The target is choline binding protein F from Streptococcus: MKTGWQYLGNKWYYLRSSGAMATGWYQDGSTWYYLNTSNGAMTTGWFQVNGKWYYAYSSGALAVNTTVDGYYVNYNGEWVR

The starting binder is a nanobody, numbered sequentially along its chain: QVQLVETGGGLVQTGGSLRLSCKASGRTFDIATLGWFRQAPGKERDFVAKIRVNGDSTTYADSVKGRFTISRDNASNMVYLLMNNLKPEDTAVYYCAARAFTPTSGNSYTLKEYWGQGTQVTVSS

Structure prediction before any mutation:
């Protein structure tokens, strides 16, 4: 049974210790990731959740309290200015 | 994906005022920033003003601060540039611009820039 981060078909996925695929927001240590709710694929680049915009680096790590492309994302990763 | 059309340019005397308008259409829900740039003959395109749709935060070039005001009307998808106390050095083609989230693959987006065709502003001595 596979667990943890898996690279399949040019996309990253996370499998919980049960083998179940994680979807939605996932925290690995102090780092947040967003896994597509339909297929579990790790998100990179800009993305929208519940009307709010976020940015994930190429590693999948959520950008927080920083400026990306001239837009500030807050401590929750939300684009606010 | 986003179309921008400017209106309101023209000839005005030094000290005068002019309001430029820009209508955005297409995927306007994904617009992050609207702004104005200008290009005088023989010069590169210069930033004038921008407004971020979150919080309506504005930024101006130093050369226009206190004289120009950017604003927008979300209901009509309009962005405006009110230009007061115009000077001959403000003479240029003014371009409306947008940065908008544009889908790539999956649920990911990238920022792309969209430009209008420009409107001429001429400030006579």
């Amino acid at each position: 049974m596979k667990t943890g981060w898996q690279y399949l078909g040019n996309k990253w996925y996370y499998l919980r210790s049960s083998g179940a695929m994680a979807t939605g927001w996932y925290q690995d240590g102090s780092t947040w990731y967003y896994l597509n709710t339909s297929n579990g694929a790790m998100t990179t680049g800009w993305f929208q959740v519940n009307g709010k915009w976020y940015y994930a680096y190429s590693s999948g790590a959520l950008a927080v309290n920083t400026t990306v492309d001239g837009y500030y994302v807050n401590y929750n990763g939300e684009w606010v200015r | 994906q986003v179309q921008l059309v400017e209106t309101g340019g023209g000839l005005v005397q030094t000290g005068g005022s002019l309001r430029l308008s820009c209508k955005a259409s297409g995927r306007t829900f994904d617009i992050a920033t609207l702004g104005w740039f200008r290009q005088a003959p023989g010069k590169e395109r210069d930033f004038v003003a921008k407004i971020r749709v979150n919080g309506d935060s504005t930024t101006y070039a130093d050369s226009v601060k206190g004289r120009f005001t950017i604003s927008r009307d979300n209901a009509s998808n309009m962005v405006y540039l009110l230009m007061n106390n115009l000077k001959p050095e403000d003479t240029a083609v003014y371009y409306c611009a947008a940065r908008a989230f544009t889908p790539t693959s999956g649920n990911s987006y990238t920022l792309k820039e969209y430009w209008g065709q420009g409107t001429q502003v001429t400030v006579s001595s």

All structures and outcomes here come from computational prediction, with nothing measured at the bench.

Should a design with N54K and S105E bind worse than the starting nanobody? No, it is predicted to bind better, and it becomes the template for further substitutions. In CDR2, N54 packs against the target's W79 and hydrogen bonds to its backbone. Lysine gives up that bond but lies against both W79 and V80. In CDR3, S105 has no steady partner, whereas glutamate forms a salt bridge with the target's K11. Either change could account for the gain.

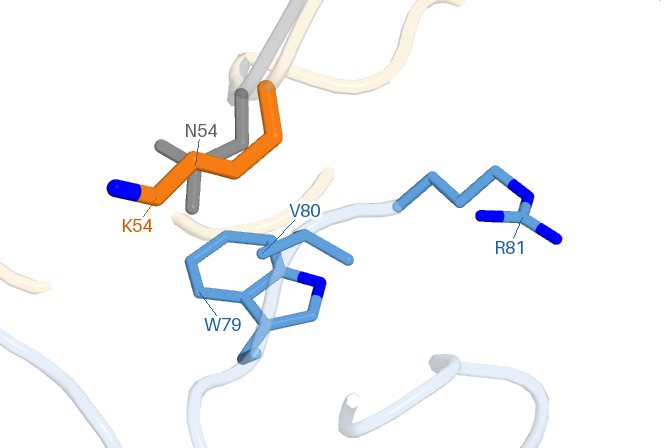
N54K beside W79, V80 and R81, with the old side chain gray, the new one orange and target residues blue. Dashes in these pictures mark polar contacts in a single prediction; the text follows the consensus of the predictions, so the two can differ.

Is F101L with Y109K a gain, a loss or neutral? A large predicted loss. In the template, both CDR3 rings press against the target's W46 and W53, with F101 also reaching W79 and Y109 making a backbone-to-backbone hydrogen bond with W46. The new design cannot be placed reliably, perhaps because neither replacement offers the tryptophans a broad, flat face.

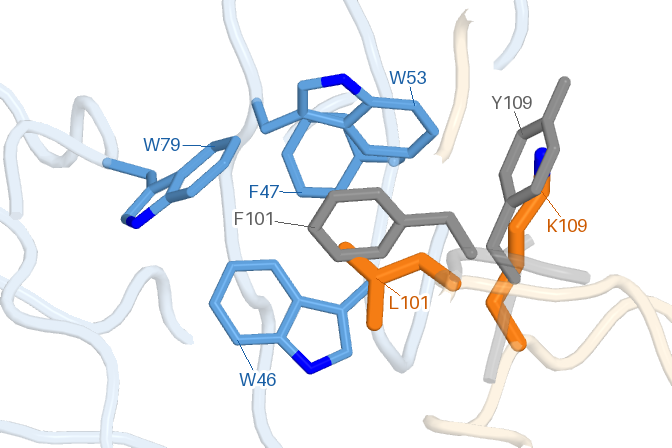
Y109K and F101L laid onto the template's pose, near target W46, F47, W53 and W79.

Would the nanobody bind better or worse after R99I and L111G? Far worse, the prediction says, with no convincing pose. In CDR3, R99 hydrogen bonds to the backbone of target D69, while L111 nestles against W46, D69 and Y71. Isoleucine has no side-chain donor and glycine has no side chain to pack, so both are plausible causes.

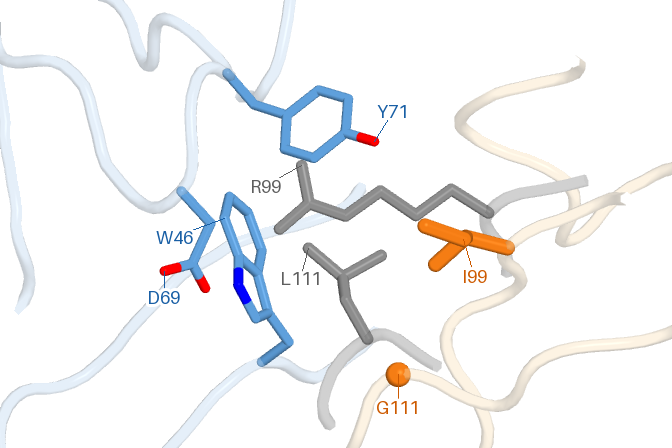
R99I and L111G with target W46, D69 and Y71.

If only improvements are worth keeping, does R52I qualify? It does: predicted binding goes up, and this becomes the template. The CDR2 arginine hydrogen bonds to the backbone of target G70 and R81. Isoleucine instead packs against Y71, W79 and R81, suggesting that a compact hydrophobic group beside these rings is worth more than the two polar bonds.

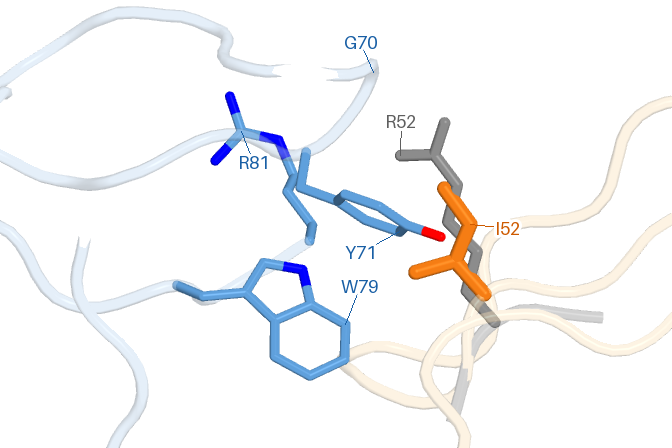
R52I among target G70, Y71, W79 and R81.

What is the verdict on R99W: tighter, looser or the same? Much looser, as modelled. The hydrogen bond to the target's D69 backbone disappears, and the tryptophan only grazes Y71. A rigid ring seems a poor stand-in for arginine's long, flexible reach.

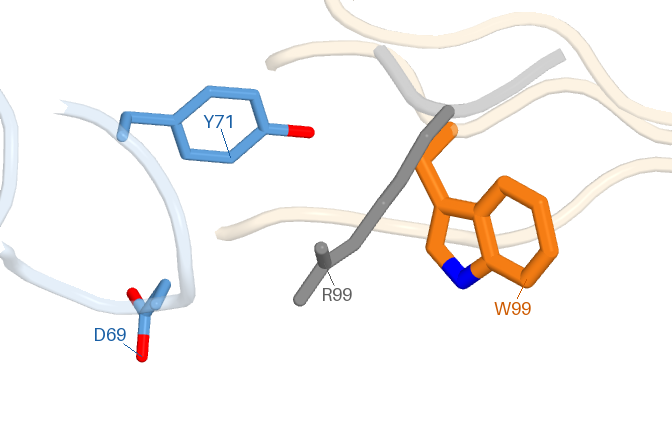
R99W beside target D69 and Y71.

Should A32W with K54M bind worse than the template? Yes, far worse by prediction, with no dependable pose. The small A32 in CDR1 sits against target Y71 and W79, where tryptophan may simply not fit. Methionine also removes the charge from position 54, beside the target's W79 and V80, and the two effects cannot be separated.

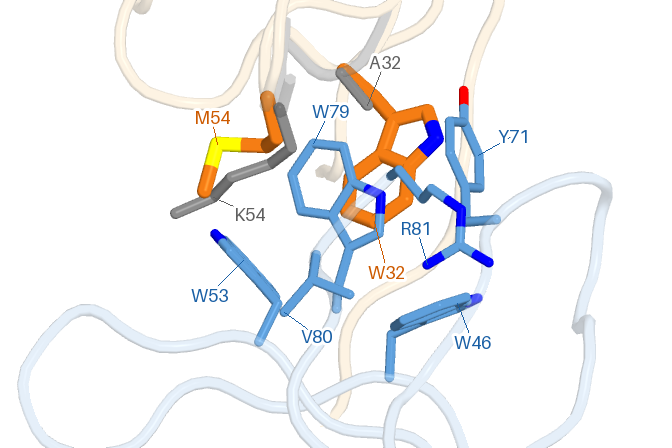
K54M and A32W laid onto the template's pose, near target W46, W53, Y71, W79, V80 and R81.

How would you label T33V with R99F: gain, loss or neutral? A large computed loss, leaving the binding mode uncertain. T33 in CDR1 hydrogen bonds to target Y71, and valine keeps its shape but lacks the hydroxyl. Phenylalanine likewise cannot make R99's bond to the target's D69 backbone, so the design gives up two polar anchors at once.

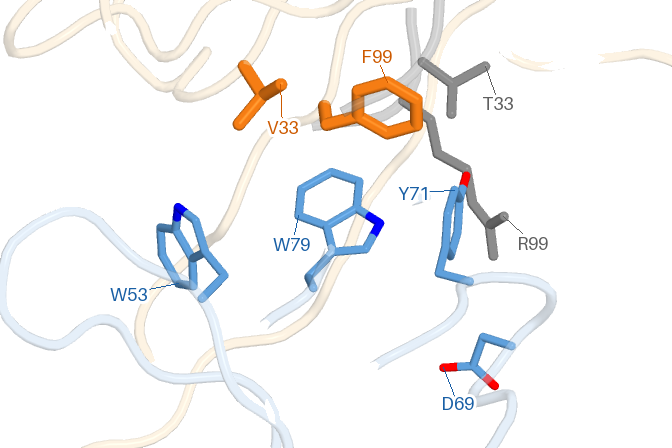
R99F and T33V with target W53, D69, Y71 and W79.

Is binding better or worse after G55E and R99F? It is expected to be far worse, and again no trustworthy pose emerges. G55 in CDR2 only brushes target V80, though glutamate could crowd it or strain the loop. R99F again removes the donor for the target's D69 backbone, making it a shared suspect that is never tested alone.

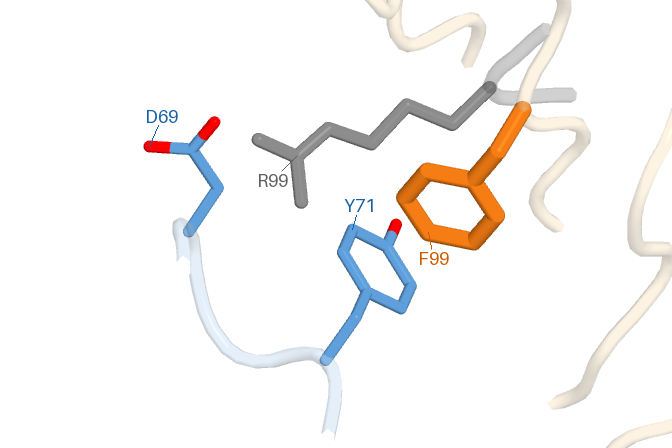
R99F near target D69 and Y71.

Does K54D earn a place as an improvement? It doesn't: predicted binding falls sharply, and the nanobody has no well-defined placement. Lysine lays its hydrocarbon stem against target W79 and V80. Aspartate would put a negative charge on a short stalk beside these nonpolar groups, a likely mismatch.

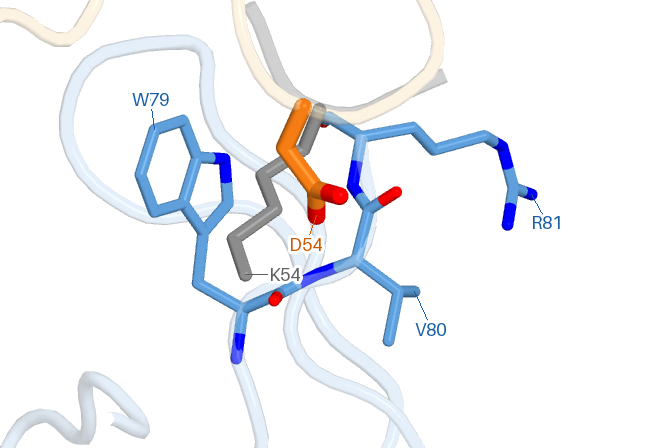
K54D laid onto the template's pose, beside target W79, V80 and R81.

Tighter, looser or the same with F101L and Y109L? Far looser in the prediction, with no reliable pose. Both replacements are hydrophobic this time, yet they fail to stand in for the rings that cover the target's W46, W53 and W79. At least one of these positions appears to need aromatic size or shape.

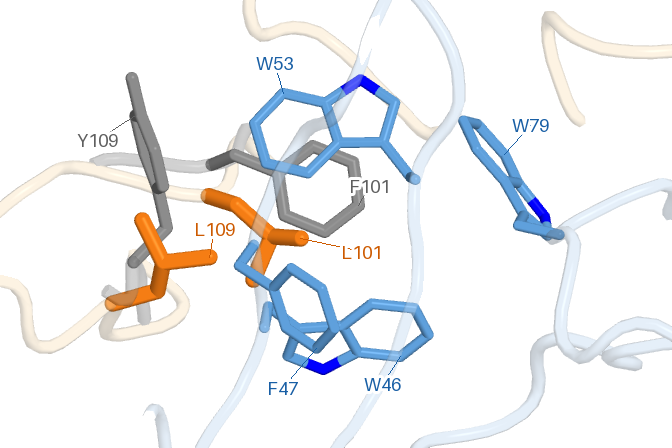
F101L and Y109L laid onto the template's pose, near target W46, F47, W53 and W79.

Should we expect D30I with Y109F to bind worse than the template? Yes, the model ranks it lower. In CDR1, isoleucine packs against target W53, which D30 hardly reaches. F109 keeps the backbone bond to target W46 and the contact with W53, but no longer packs on W46. That lost packing may outweigh the new contact, though neither substitution is tested alone.

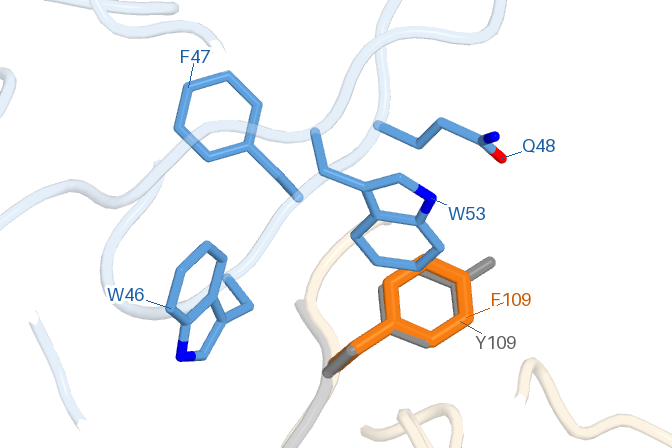
Y109F with target W46, F47, Q48 and W53.

Gain, loss or neutral for V53A with N107K? A large predicted loss, without a credible pose. The binder's V53 in CDR2 rests on target W79, and N107 in CDR3 hydrogen bonds to target T43. Alanine offers less surface for packing, while lysine may be too long to preserve the bond.

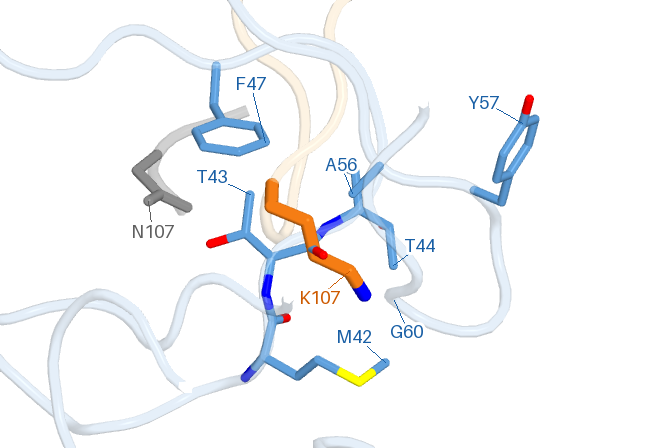
N107K laid onto the template's pose, near target M42, T43, T44, F47, A56, Y57 and G60.

With T104R and E113Y, would the nanobody bind better or worse? Better, according to the prediction, and this design becomes the template. Neither original CDR3 residue has a steady target contact. Afterward, R104 just skims target T44 and Y113 still has no partner, but the binder's N107 gains packing against target N36. The benefit may be indirect, through the way the loop sits.

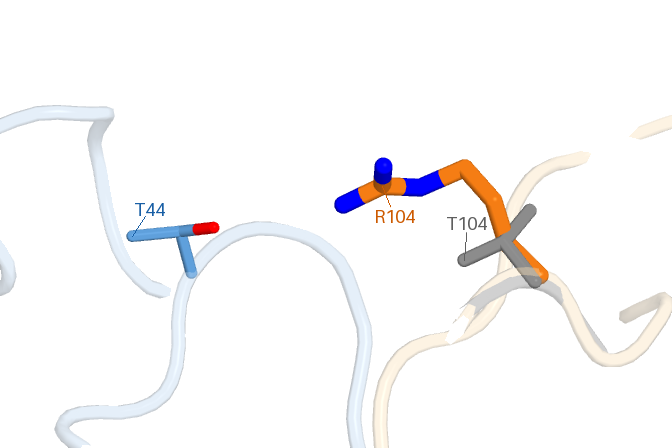
T104R beside target T44.

On a budget that covers only improvements, does D30R make the cut? It doesn't, as predicted binding is about flat. Aspartate's faint contact with target W53 gives way to no steady contact at all. Even reversing the charge seems to matter little at this edge of the interface.

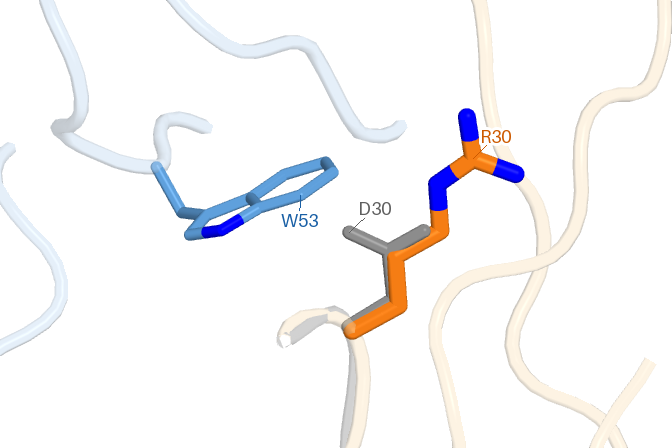
D30R near target W53.

Do K54V and R99H leave binding tighter, looser or the same? Looser, by computation. Valine still packs against target W79 and V80, but the binder's neighboring V53 loses its contact with W79. Histidine keeps the packing that R99 now makes on target Y71, while hydrogen bonding to Y71 in place of the D69 backbone. Either shift could be responsible.

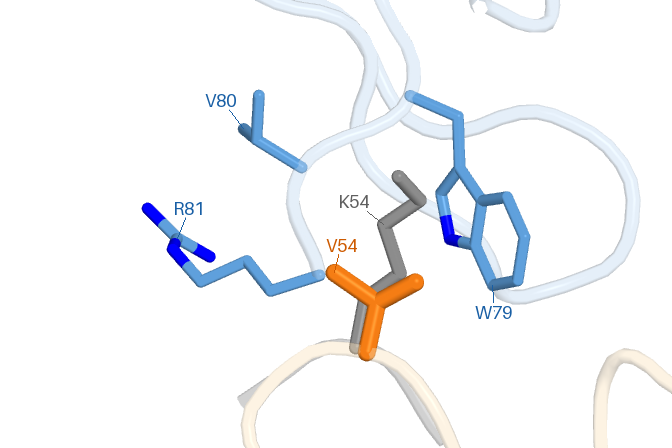
K54V beside target W79, V80 and R81.

Should K112E bind worse than the template? Yes, it is predicted to. Neither lysine nor glutamate at this CDR3 position touches the target steadily, so the contacts do not explain the result.

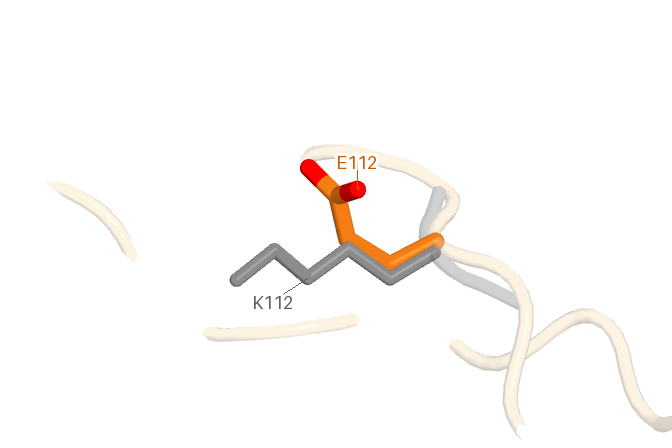
K112E, with no target residue close enough to draw.

Does Y109W count as a gain, a loss or neutral? A modelled loss. Tryptophan keeps the backbone bond to target W46 and the packing on W46 and W53, but other contacts shift. The binder's R99 trades its D69 backbone bond and Y71 packing for a salt bridge with D69, and L111 loses contact with D69. The larger ring may unsettle the rest of CDR3.

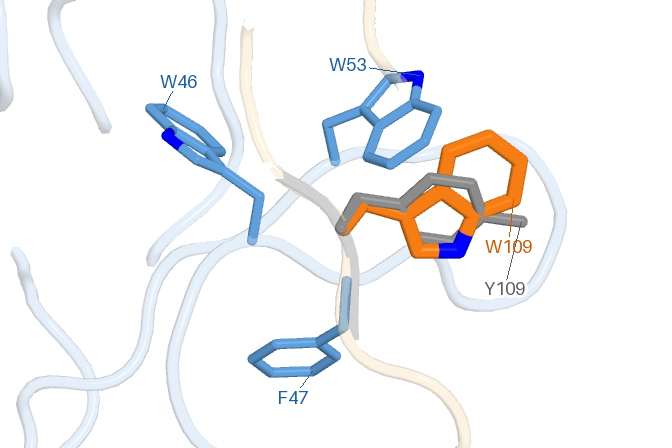
Y109W with target W46, F47 and W53.

Would binding be better or worse after F101W? Worse, the prediction says. Tryptophan packs against the same target residues as phenylalanine, W46, W53 and W79, so the contacts give no clear reason. The smaller ring may simply fit more comfortably.

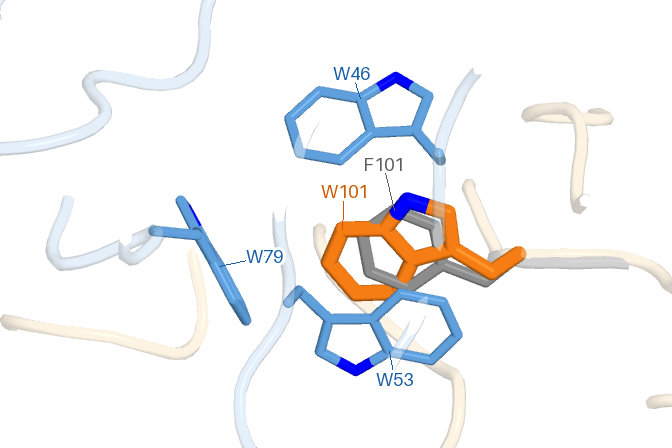
F101W among target W46, W53 and W79.

The best design carries R52I, N54K, T104R, S105E and E113Y. It has a confidently modelled interface and is predicted to bind far better than the starting nanobody.

Its sequence is: QVQLVETGGGLVQTGGSLRLSCKASGRTFDIATLGWFRQAPGKERDFVAKIIVKGDSTTYADSVKGRFTISRDNASNMVYLLMNNLKPEDTAVYYCAARAFTPREGNSYTLKYYWGQGTQVTVSS

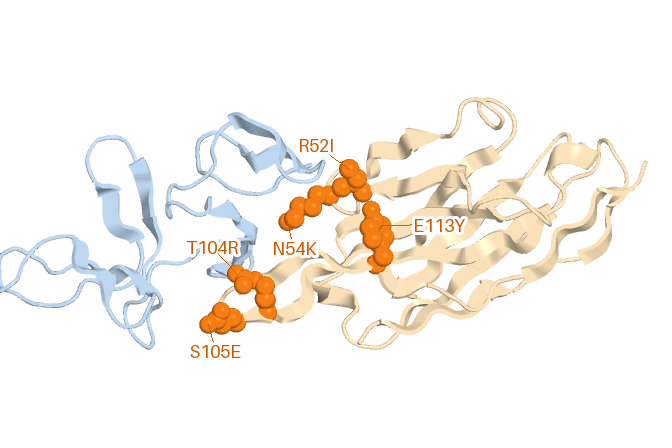
The final complex, with the target pale blue, the binder pale orange and side chains that differ from the start as orange spheres.

The predictions favor a binder that closely covers the target's aromatic W46, W53, Y71 and W79. Phenylalanine at binder position 101 and tyrosine at 109 suit the tryptophans best among the residues tried. Around them, the small A32 and aliphatic I52, V53 and L111 fill out the packing, and K54 lies along target W79 and V80.

The favored polar contacts run from the binder's R99 to the D69 backbone, T33 to Y71, N107 to T43, S108 to the T44 backbone and E105 to K11. The backbone bond between binder Y109 and target W46 adds another anchor.

The predictions argue against tryptophan at binder positions 99, 101 or 109, aspartate at 54 and glutamate at 112. Replacing both key CDR3 rings with nonaromatic residues also fares badly, as does every design that gives up R99.